# Nanobody side-chain swaps against a Eubacteriales cupin protein

The target is a cupin domain-containing protein from Eubacteriales.

Target sequence: MIKKQEELKVTVTEKAKGGEGVFVNEHVLVGDEFFGKGRLYAKCKLAPGHSVGNHTHTGEMEVCYFLSGEGTVECDGVETKVKAGDVNLVNPGENHAVINTGNEDLVYMALILYA

Starting nanobody, numbered sequentially along the chain: QVQLQESGGGLVQAGGSLRLSCAASGSISSFVLLGWYRQAPGKLRELVAAINKEGSTYYADSVKGRFTISRDNAKNTVYLQMNSLKAEDTAVYYCNAMRLRGGDIESYWGQGTQVTVSS

Co-folded model of the target and the binder:
């Protein structure tokens, strides 16, 4: 099966996890396509100044693989700049927040797998 | 707690200039992003300029080449120099500061300053 980009499910969340602005997800996998192994595989986008607020992953992990733009992440108390090619790995029990502190859209792939 | 106070707004003729200032009650050096938003009547609030901790800047397409954001960490102040003003720049301008603390995004807003551009 081939999914064309224009047919992908898109979700738009205002003030995601207590953040600022708009968080856009273009979903690669939905529903039963995870075979019960995860709940998110999406291309995520934040415009400059937009953010996803702090949240903790319980019984799951998240990988954020940054594709373009620049941002600032706090993961489990550590603040780090991120750019294309960088990875934020969030282990079960850790938390993170993401802010686009750059001048272009911050684009990354997000994957959530159950532990 | 950080309080932000904008100043420098007012009435100006098209083609004129204004400089907005945002004075913080505490240090701004820890903020990962400082910005100016604006909101015109009947419009959504929009980010017009931002400067990050490293000094890199963002400008909305509608203001590029006319507006300049800067910061003075010693004075805990953020500036917006607005040149070649147009009627469409008429709005309330808000200063915003964001930092990451204890796992949370701390976001602070000023009260706003009115900019009115007459033709």
């Amino acid at each position: 099966m081939i999914k064309k980009q224009e047919e992908l499910k898109v979700t738009v969340t205002e003030k995601a996890k207590g953040g600022e602005g708009v968080f856009v997800n273009e979903h690669v996998l939905v529903g039963d396509e995870f075979f019960g192994k995860g709940r998110l595989y999406a291309k995520c986008k934040l415009a400059p100044g937009h953010s996803v607020g702090n949240h903790t992953h319980t019984g799951e992990m998240e990988v954020c693989y940054f594709l373009s733009g620049e941002g600032t992440v706090e993961c489990d108390g550590v603040e780090t700049k991120v750019k294309a090619g960088d990875v934020n790995l969030v282990n079960p029990g850790e938390n993170h927040a993401v802010i686009n502190t750059g001048n272009e859209d911050l684009v990354y792939m997000a994957l959530i797998l159950y532990a | 707690q950080v309080q932000l106070q904008e100043s420098g707004g007012g009435l100006v003729q098209a083609g004129g200039s204004l400089r907005l200032s945002c004075a913080a009650s505490g240090s701004i050096s820890s903020f990962v992003l400082l910005g100016w938003y604006r909101q015109a009547p009947g419009k959504l609030r929009e980010l017009v300029a931002a400067i990050n901790k490293e000094g890199s800047t963002y400008y909305a397409d509608s203001v590029k080449g006319r507006f300049t954001i800067s910061r003075d960490n010693a004075k805990n102040t953020v500036y917006l120099q607005m040149n070649s003003l147009k009627a469409e720049d008429t709005a309330v301008y808000y200063c915003n500061a964001m930092r990451l603390r204890g796992g949370d995004i701390e976001s602070y807003w000023g009260q706003g300053t009115q900019v009115t551009v007459s033709s």

All structures and binding effects here are computed rather than measured, and they may be mistaken.

## K53R, E54D and I105P

Together, these swaps are predicted to impair binding severely. The variant has no reliable docked structure, so only the old contacts can guide us. In the parent sequence, CDR2 residues Lys53 and Glu54 form salt bridges with target Glu79 and Lys81, while CDR3 residue Ile105 rests against target Gly53, Ala97 and Ile99. Both charges survive, but their reach changes, and proline restricts the backbone. Any of the three could be responsible.

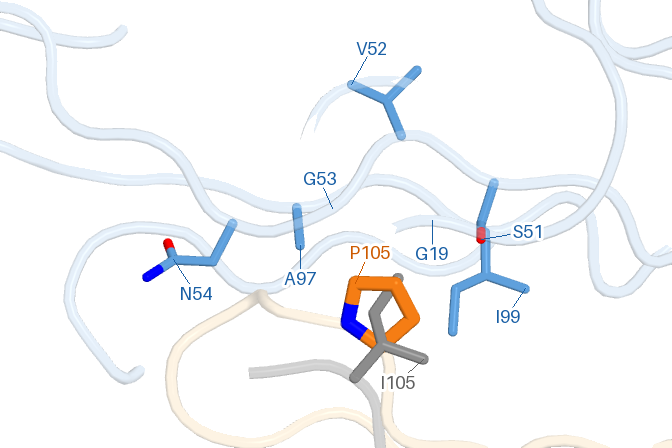
I105P overlaid on the parent's pose near target Gly53, Ala97 and Ile99, with the old side chain gray, the new one orange and target residues blue. Here and below, any dashes link polar atoms that lie close in one sampled model; the text counts only contacts that most of the models share.

## L100H, G103Q and S107K

Predicted affinity falls sharply with these CDR3 swaps, and the binder's placement becomes uncertain. The parent's Leu100 lies against target Glu74, Glu79 and Ile99, its Gly103 backbone hydrogen-bonds to target Asn54 and Glu74, and its Ser107 grazes target Glu20. Histidine makes a greasy contact more polar, and glutamine may disturb a turn that needs glycine, but the effects cannot be separated.

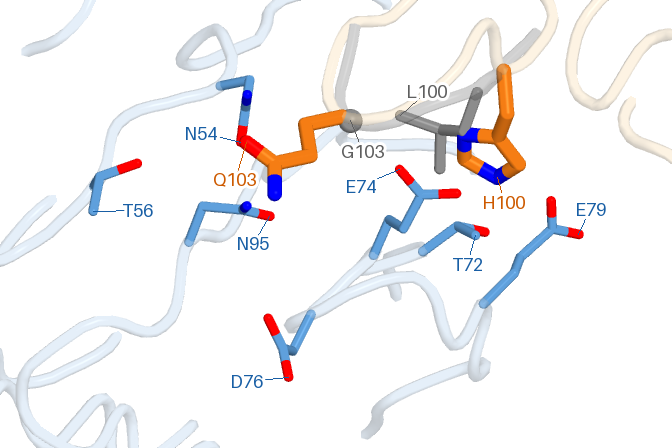
L100H and G103Q overlaid on the parent's pose, near target Asn54, Glu74 and Glu79.

## M98K

This swap leaves predicted affinity essentially unchanged. Met98 in CDR3 touches target Glu20, and lysine adds a salt bridge there as well as contact with target Ile99. Nearby, binder Leu100 reaches target Thr72, and a hydrogen bond to target Asn54 passes from binder Gly103 to Asp104, while binder Ile105 leaves target Gly53. The gains and losses may cancel. The parent sequence is kept.

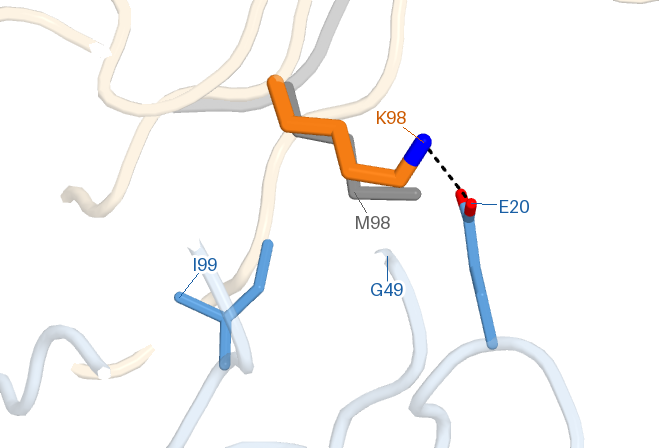
M98K with target Glu20, Gly49 and Ile99.

## G102Y

The G102Y swap is predicted to impair binding greatly, leaving no dependable model of the complex. Gly102 in CDR3 only brushes target Glu74, so lost contacts do not explain the result. Glycine allows backbone angles that other residues resist, and the loop may need that freedom.

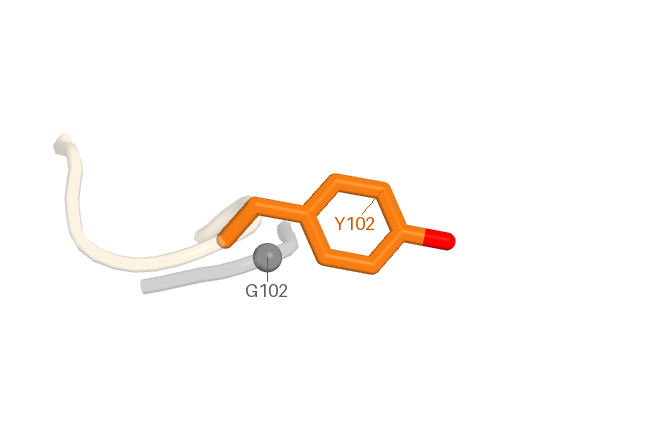
G102Y, with no target residue close enough to be drawn.

## L100F

With phenylalanine at CDR3 position 100, predicted affinity rises sharply. The ring keeps leucine's contacts with target Glu74, Glu79 and Ile99 and extends to Thr72, Val73 and Ala97. Binder Met98 also gains contact with target Ile99. A broad, flat side chain probably covers this strand surface more fully, including the nonpolar stems of its glutamates. This variant becomes the parent sequence.

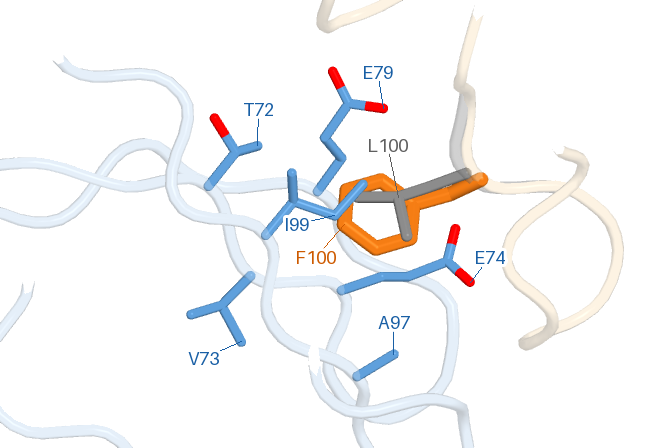
L100F among target Thr72, Val73, Glu74, Glu79, Ala97 and Ile99.

## V32S, G102L and I105F

This combination brings a steep fall in predicted affinity, with no trustworthy binding geometry. In the parent, CDR1 residue Val32 touches target Thr101, Gly102 skims target Glu74, and Ile105 sits on target Ala97 and Ile99. Serine offers less nonpolar surface, and phenylalanine may be too bulky at 105. Losing Gly102 could be enough, as it was with tyrosine, though it is not isolated here.

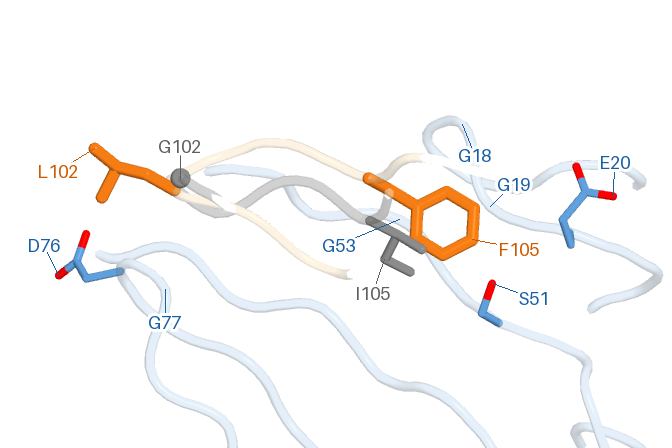
I105F and G102L, with target Glu20, Ser51, Gly53 and Asp76 among the residues shown.

## N52T

Threonine at CDR2 position 52 is predicted to impair binding. Asn52 both touches target Thr101 and hydrogen-bonds to its backbone. Threonine keeps the contact but loses the bond, plausibly because its hydroxyl cannot reach as far as the amide. Binder Val32 also loses target Thr101, and new contacts from binder Ser107 and Trp109 to target Glu20 do not appear to compensate.

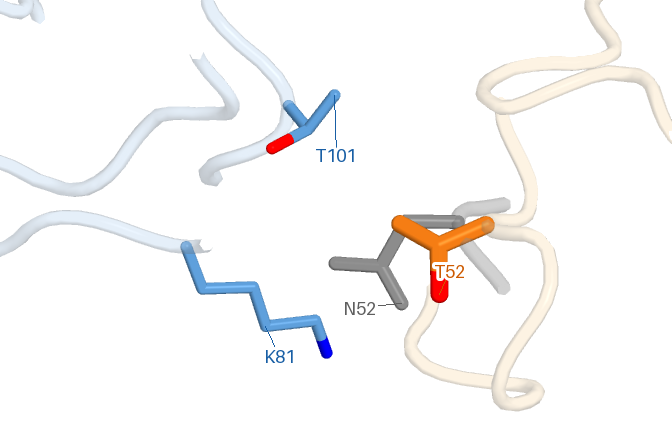
N52T beside target Thr101 and Lys81.

## F100G

Predicted affinity drops heavily with F100G, and the binder has no well-defined position. Glycine removes the ring that spans target Thr72, Val73, Glu74, Glu79, Ala97 and Ile99, and it makes CDR3 more flexible. The result is consistent with Phe100 acting as an anchor.

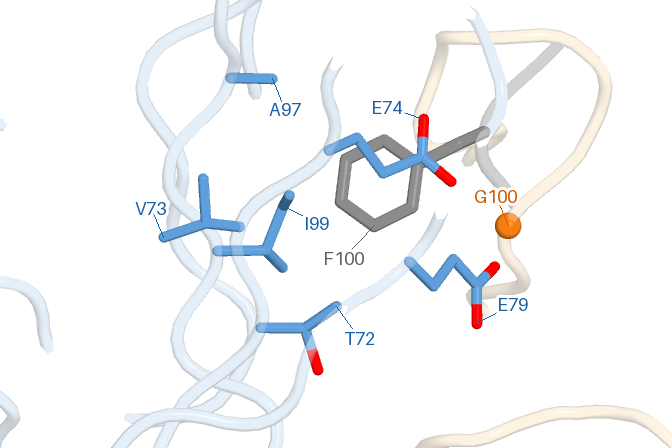
F100G facing target Thr72, Val73, Glu74, Glu79, Ala97 and Ile99.

## N52Q, G103S and S107G

These swaps are predicted to impair binding badly and yield no convincing complex. Glutamine lengthens the binder side chain that bonds to the backbone of target Thr101. Serine may reshape the turn where binder Gly103 bonds to target Asn54 and Glu74. Binder Ser107 has only a glancing contact with target Glu20, so the first two are likelier causes, though neither is tested alone.

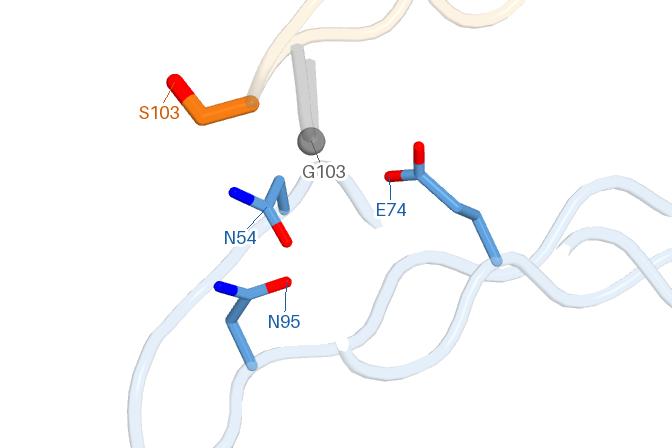
G103S near target Asn54, Glu74 and Asn95.

## Y58R

Arginine at CDR2 position 58 causes a large fall in predicted affinity, and the docking becomes unreliable. Tyr58 lies against Pro48 and Asn103, both in target loops. Aromatic rings often stack well on proline, and a flexible, charged side chain is probably a poor substitute.

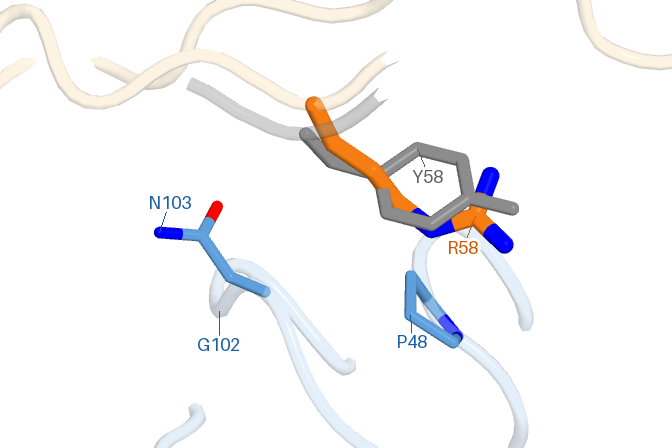
Y58R near target Pro48, Gly102 and Asn103.

## F100I

The F100I swap is predicted to impair binding substantially. Isoleucine keeps target Glu74, Ala97 and Ile99 but gives up Thr72, Val73 and Glu79, and binder Met98 loses target Gly49. Since leucine also trails phenylalanine, hydrophobicity alone seems insufficient here, and the ring's breadth probably matters.

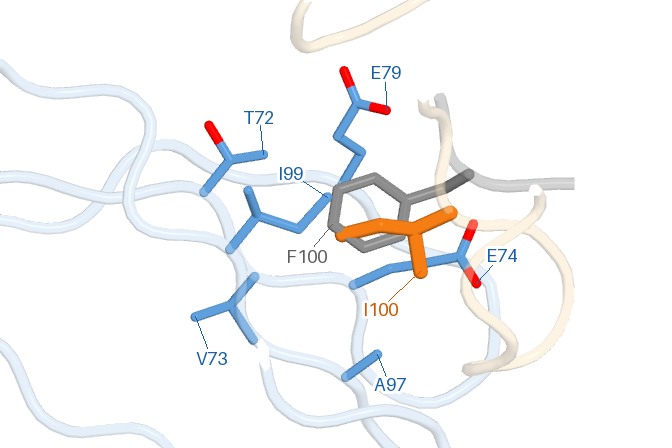
F100I with target Thr72, Val73, Glu74, Glu79, Ala97 and Ile99.

## I105L

Predicted affinity falls when leucine replaces Ile105 in CDR3. Isoleucine fits closely against target Ala97 and Ile99, whereas leucine only skims these and target Ser51, Val52 and Asn54. Binder Gly103 loses its bond to target Glu74 and Met98 loses target Gly49, although binder Val32 and Leu33 gain contacts around target Ile99. The two side chains are isomers, so the position of the branch probably decides the fit.

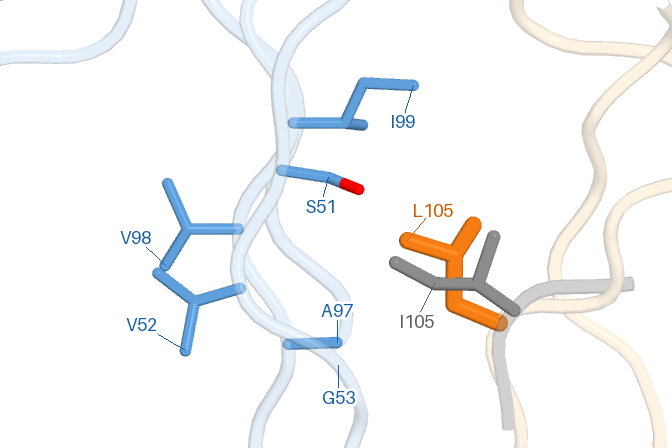
I105L near target Ser51, Val52, Ala97 and Ile99.

## K53F, Y58F and G102I

This variant is predicted to impair binding strongly, and its orientation on the target is unresolved. K53F removes the charge that pairs with target Glu79. Y58F keeps a ring for target Pro48 but drops the hydroxyl, and G102I again replaces the CDR3 glycine. With those other changes present, the result does not show whether binder Tyr58 needs its hydroxyl.

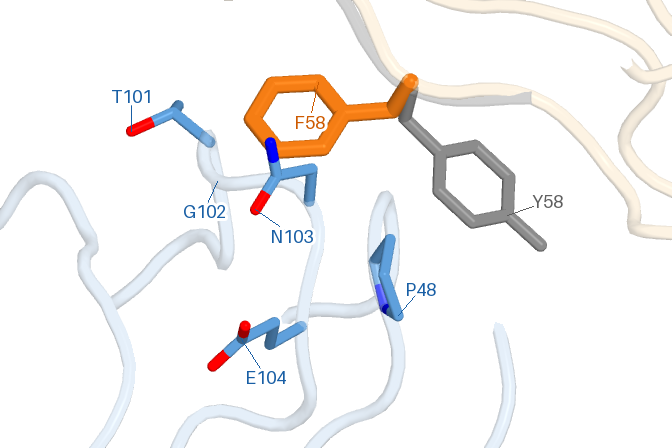
Y58F overlaid on the parent's pose, near target Pro48, Thr101 and Asn103.

## L33F, M98K and D104E

Together, these swaps are predicted to improve binding. In CDR1, Phe33 meets target Gly49, where Leu33 touched Thr101, and glycine's lack of a side chain may let the ring approach closely. Binder Lys98 forms a salt bridge with target Glu20 and keeps Ile99, while giving up methionine's contact with Gly49. Binder Glu104 only grazes target Asn54, whereas aspartate also brushed Glu74.

Elsewhere, binder Val32 gains target Thr72, and binder Gly103 loses its bond to target Glu74. M98K alone was neutral in an earlier background, and no single swap can take the credit. All three pass into the new parent sequence.

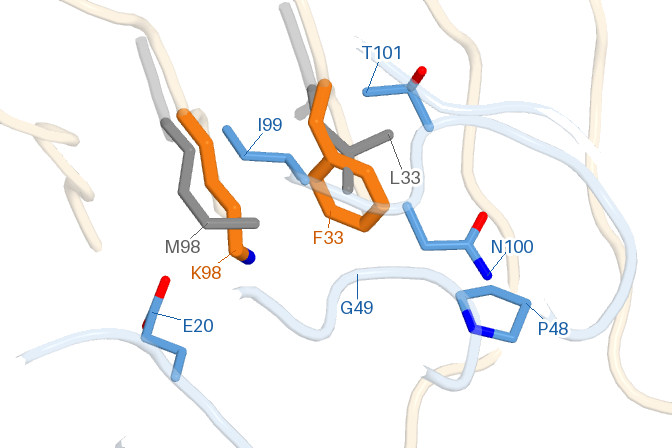
M98K and L33F with target Glu20, Gly49, Ile99 and Thr101.

## F33I, N52R and S56R

Predicted affinity falls steeply with this set, and no credible pose emerges. Isoleucine removes the binder's ring from target Gly49, and Arg52 replaces the compact amide that bonds to target Thr101. In CDR2, Ser56 lies at the edge of contact with target Lys81, so arginine there could bring like charges together. Each is a plausible contributor.

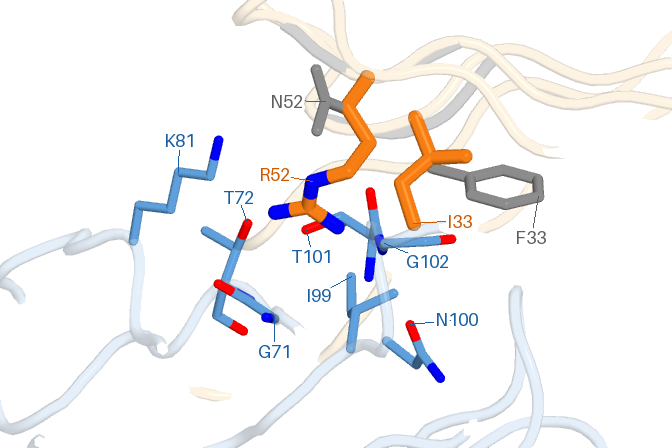
N52R and F33I overlaid on the parent's pose, near target Lys81, Ile99 and Thr101.

## N52G, E54Q and K98S

These swaps are predicted to impair binding by a wide margin. Binder Gly52 makes no stable contact, so the bond to target Thr101 disappears. Binder Gln54 and Ser98 lose the salt bridges to target Lys81 and Glu20, retaining only faint contact with Lys81 and Ile99, respectively.

Binder Val32 also leaves target Thr72, and Tyr58 leaves target Pro48. New contacts, including a hydrogen bond from framework Tyr37 to the backbone of target Pro48, seem not to make up the loss. The polar pairings probably matter collectively, but their shares are unknown.

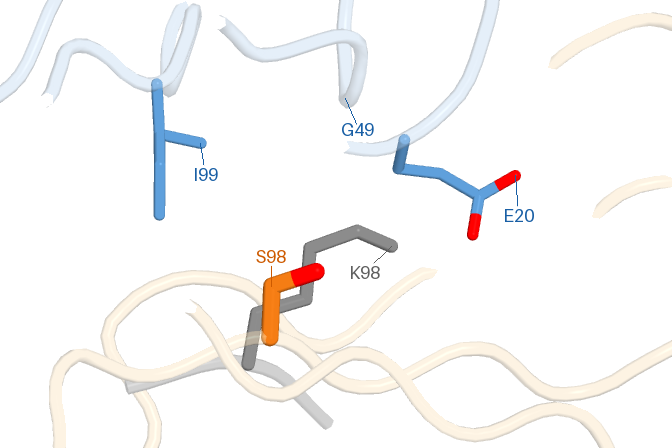
K98S near target Glu20, Gly49 and Ile99.

## Y58I

Isoleucine at position 58 sends predicted affinity far down, with no reliable arrangement of the complex. It is shorter than tyrosine and lacks a flat face to lay against target Pro48 and Asn103. Because charged arginine and nonpolar isoleucine both fare poorly, tyrosine's shape is the likely requirement.

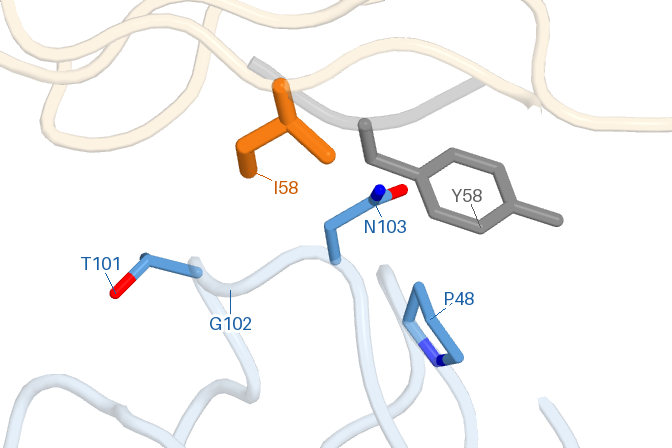
Y58I near target Pro48, Thr101, Gly102 and Asn103.

## The resulting design and what the target favors

The best design carries L33F, M98K, L100F and D104E. Its predicted binding is far stronger than that of the starting nanobody, and its interface is modelled with confidence.

Final sequence: QVQLQESGGGLVQAGGSLRLSCAASGSISSFVFLGWYRQAPGKLRELVAAINKEGSTYYADSVKGRFTISRDNAKNTVYLQMNSLKAEDTAVYYCNAKRFRGGEIESYWGQGTQVTVSS

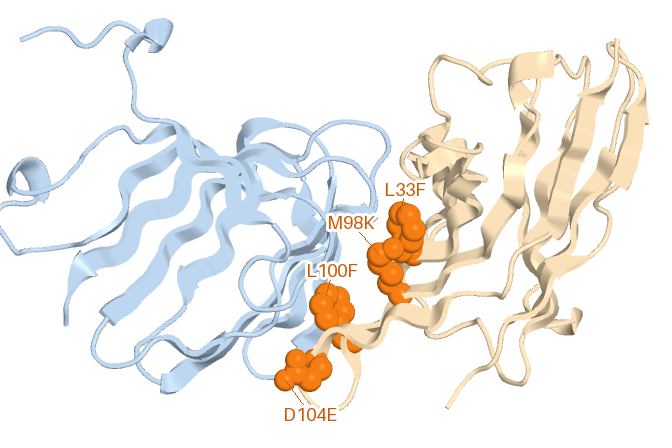
The final complex, with the target pale blue, the binder pale orange and the side chains that differ from the start as orange spheres.

The predictions most clearly favor a broad aromatic side chain at binder position 100, covering the target strands around Thr72, Glu74, Ala97 and Ile99. Beside it, they prefer isoleucine to leucine at 105. In CDR2, they favor Asn52 for its hydrogen bond to the backbone of target Thr101, and Tyr58 against target Pro48, which framework Leu47 also touches.

The best model also pairs binder Lys53, Glu54 and Lys98 with target Glu79, Lys81 and Glu20. It places binder Phe33 on target Gly49 and Val32 on target Thr72 and Thr101, and it has hydrogen bonds from binder Gly103 to target Asn54 and Ser107 to target Glu20. These are sensible to retain, although none is shown to help on its own.

The predictions argue against smaller side chains at binder positions 100 and 58, arginine at 58, and losing the amide at 52. They also disfavor bulk at Gly102, despite its slight contact with the target. Replacing Gly103 looks risky too, though that evidence comes only from combined swaps.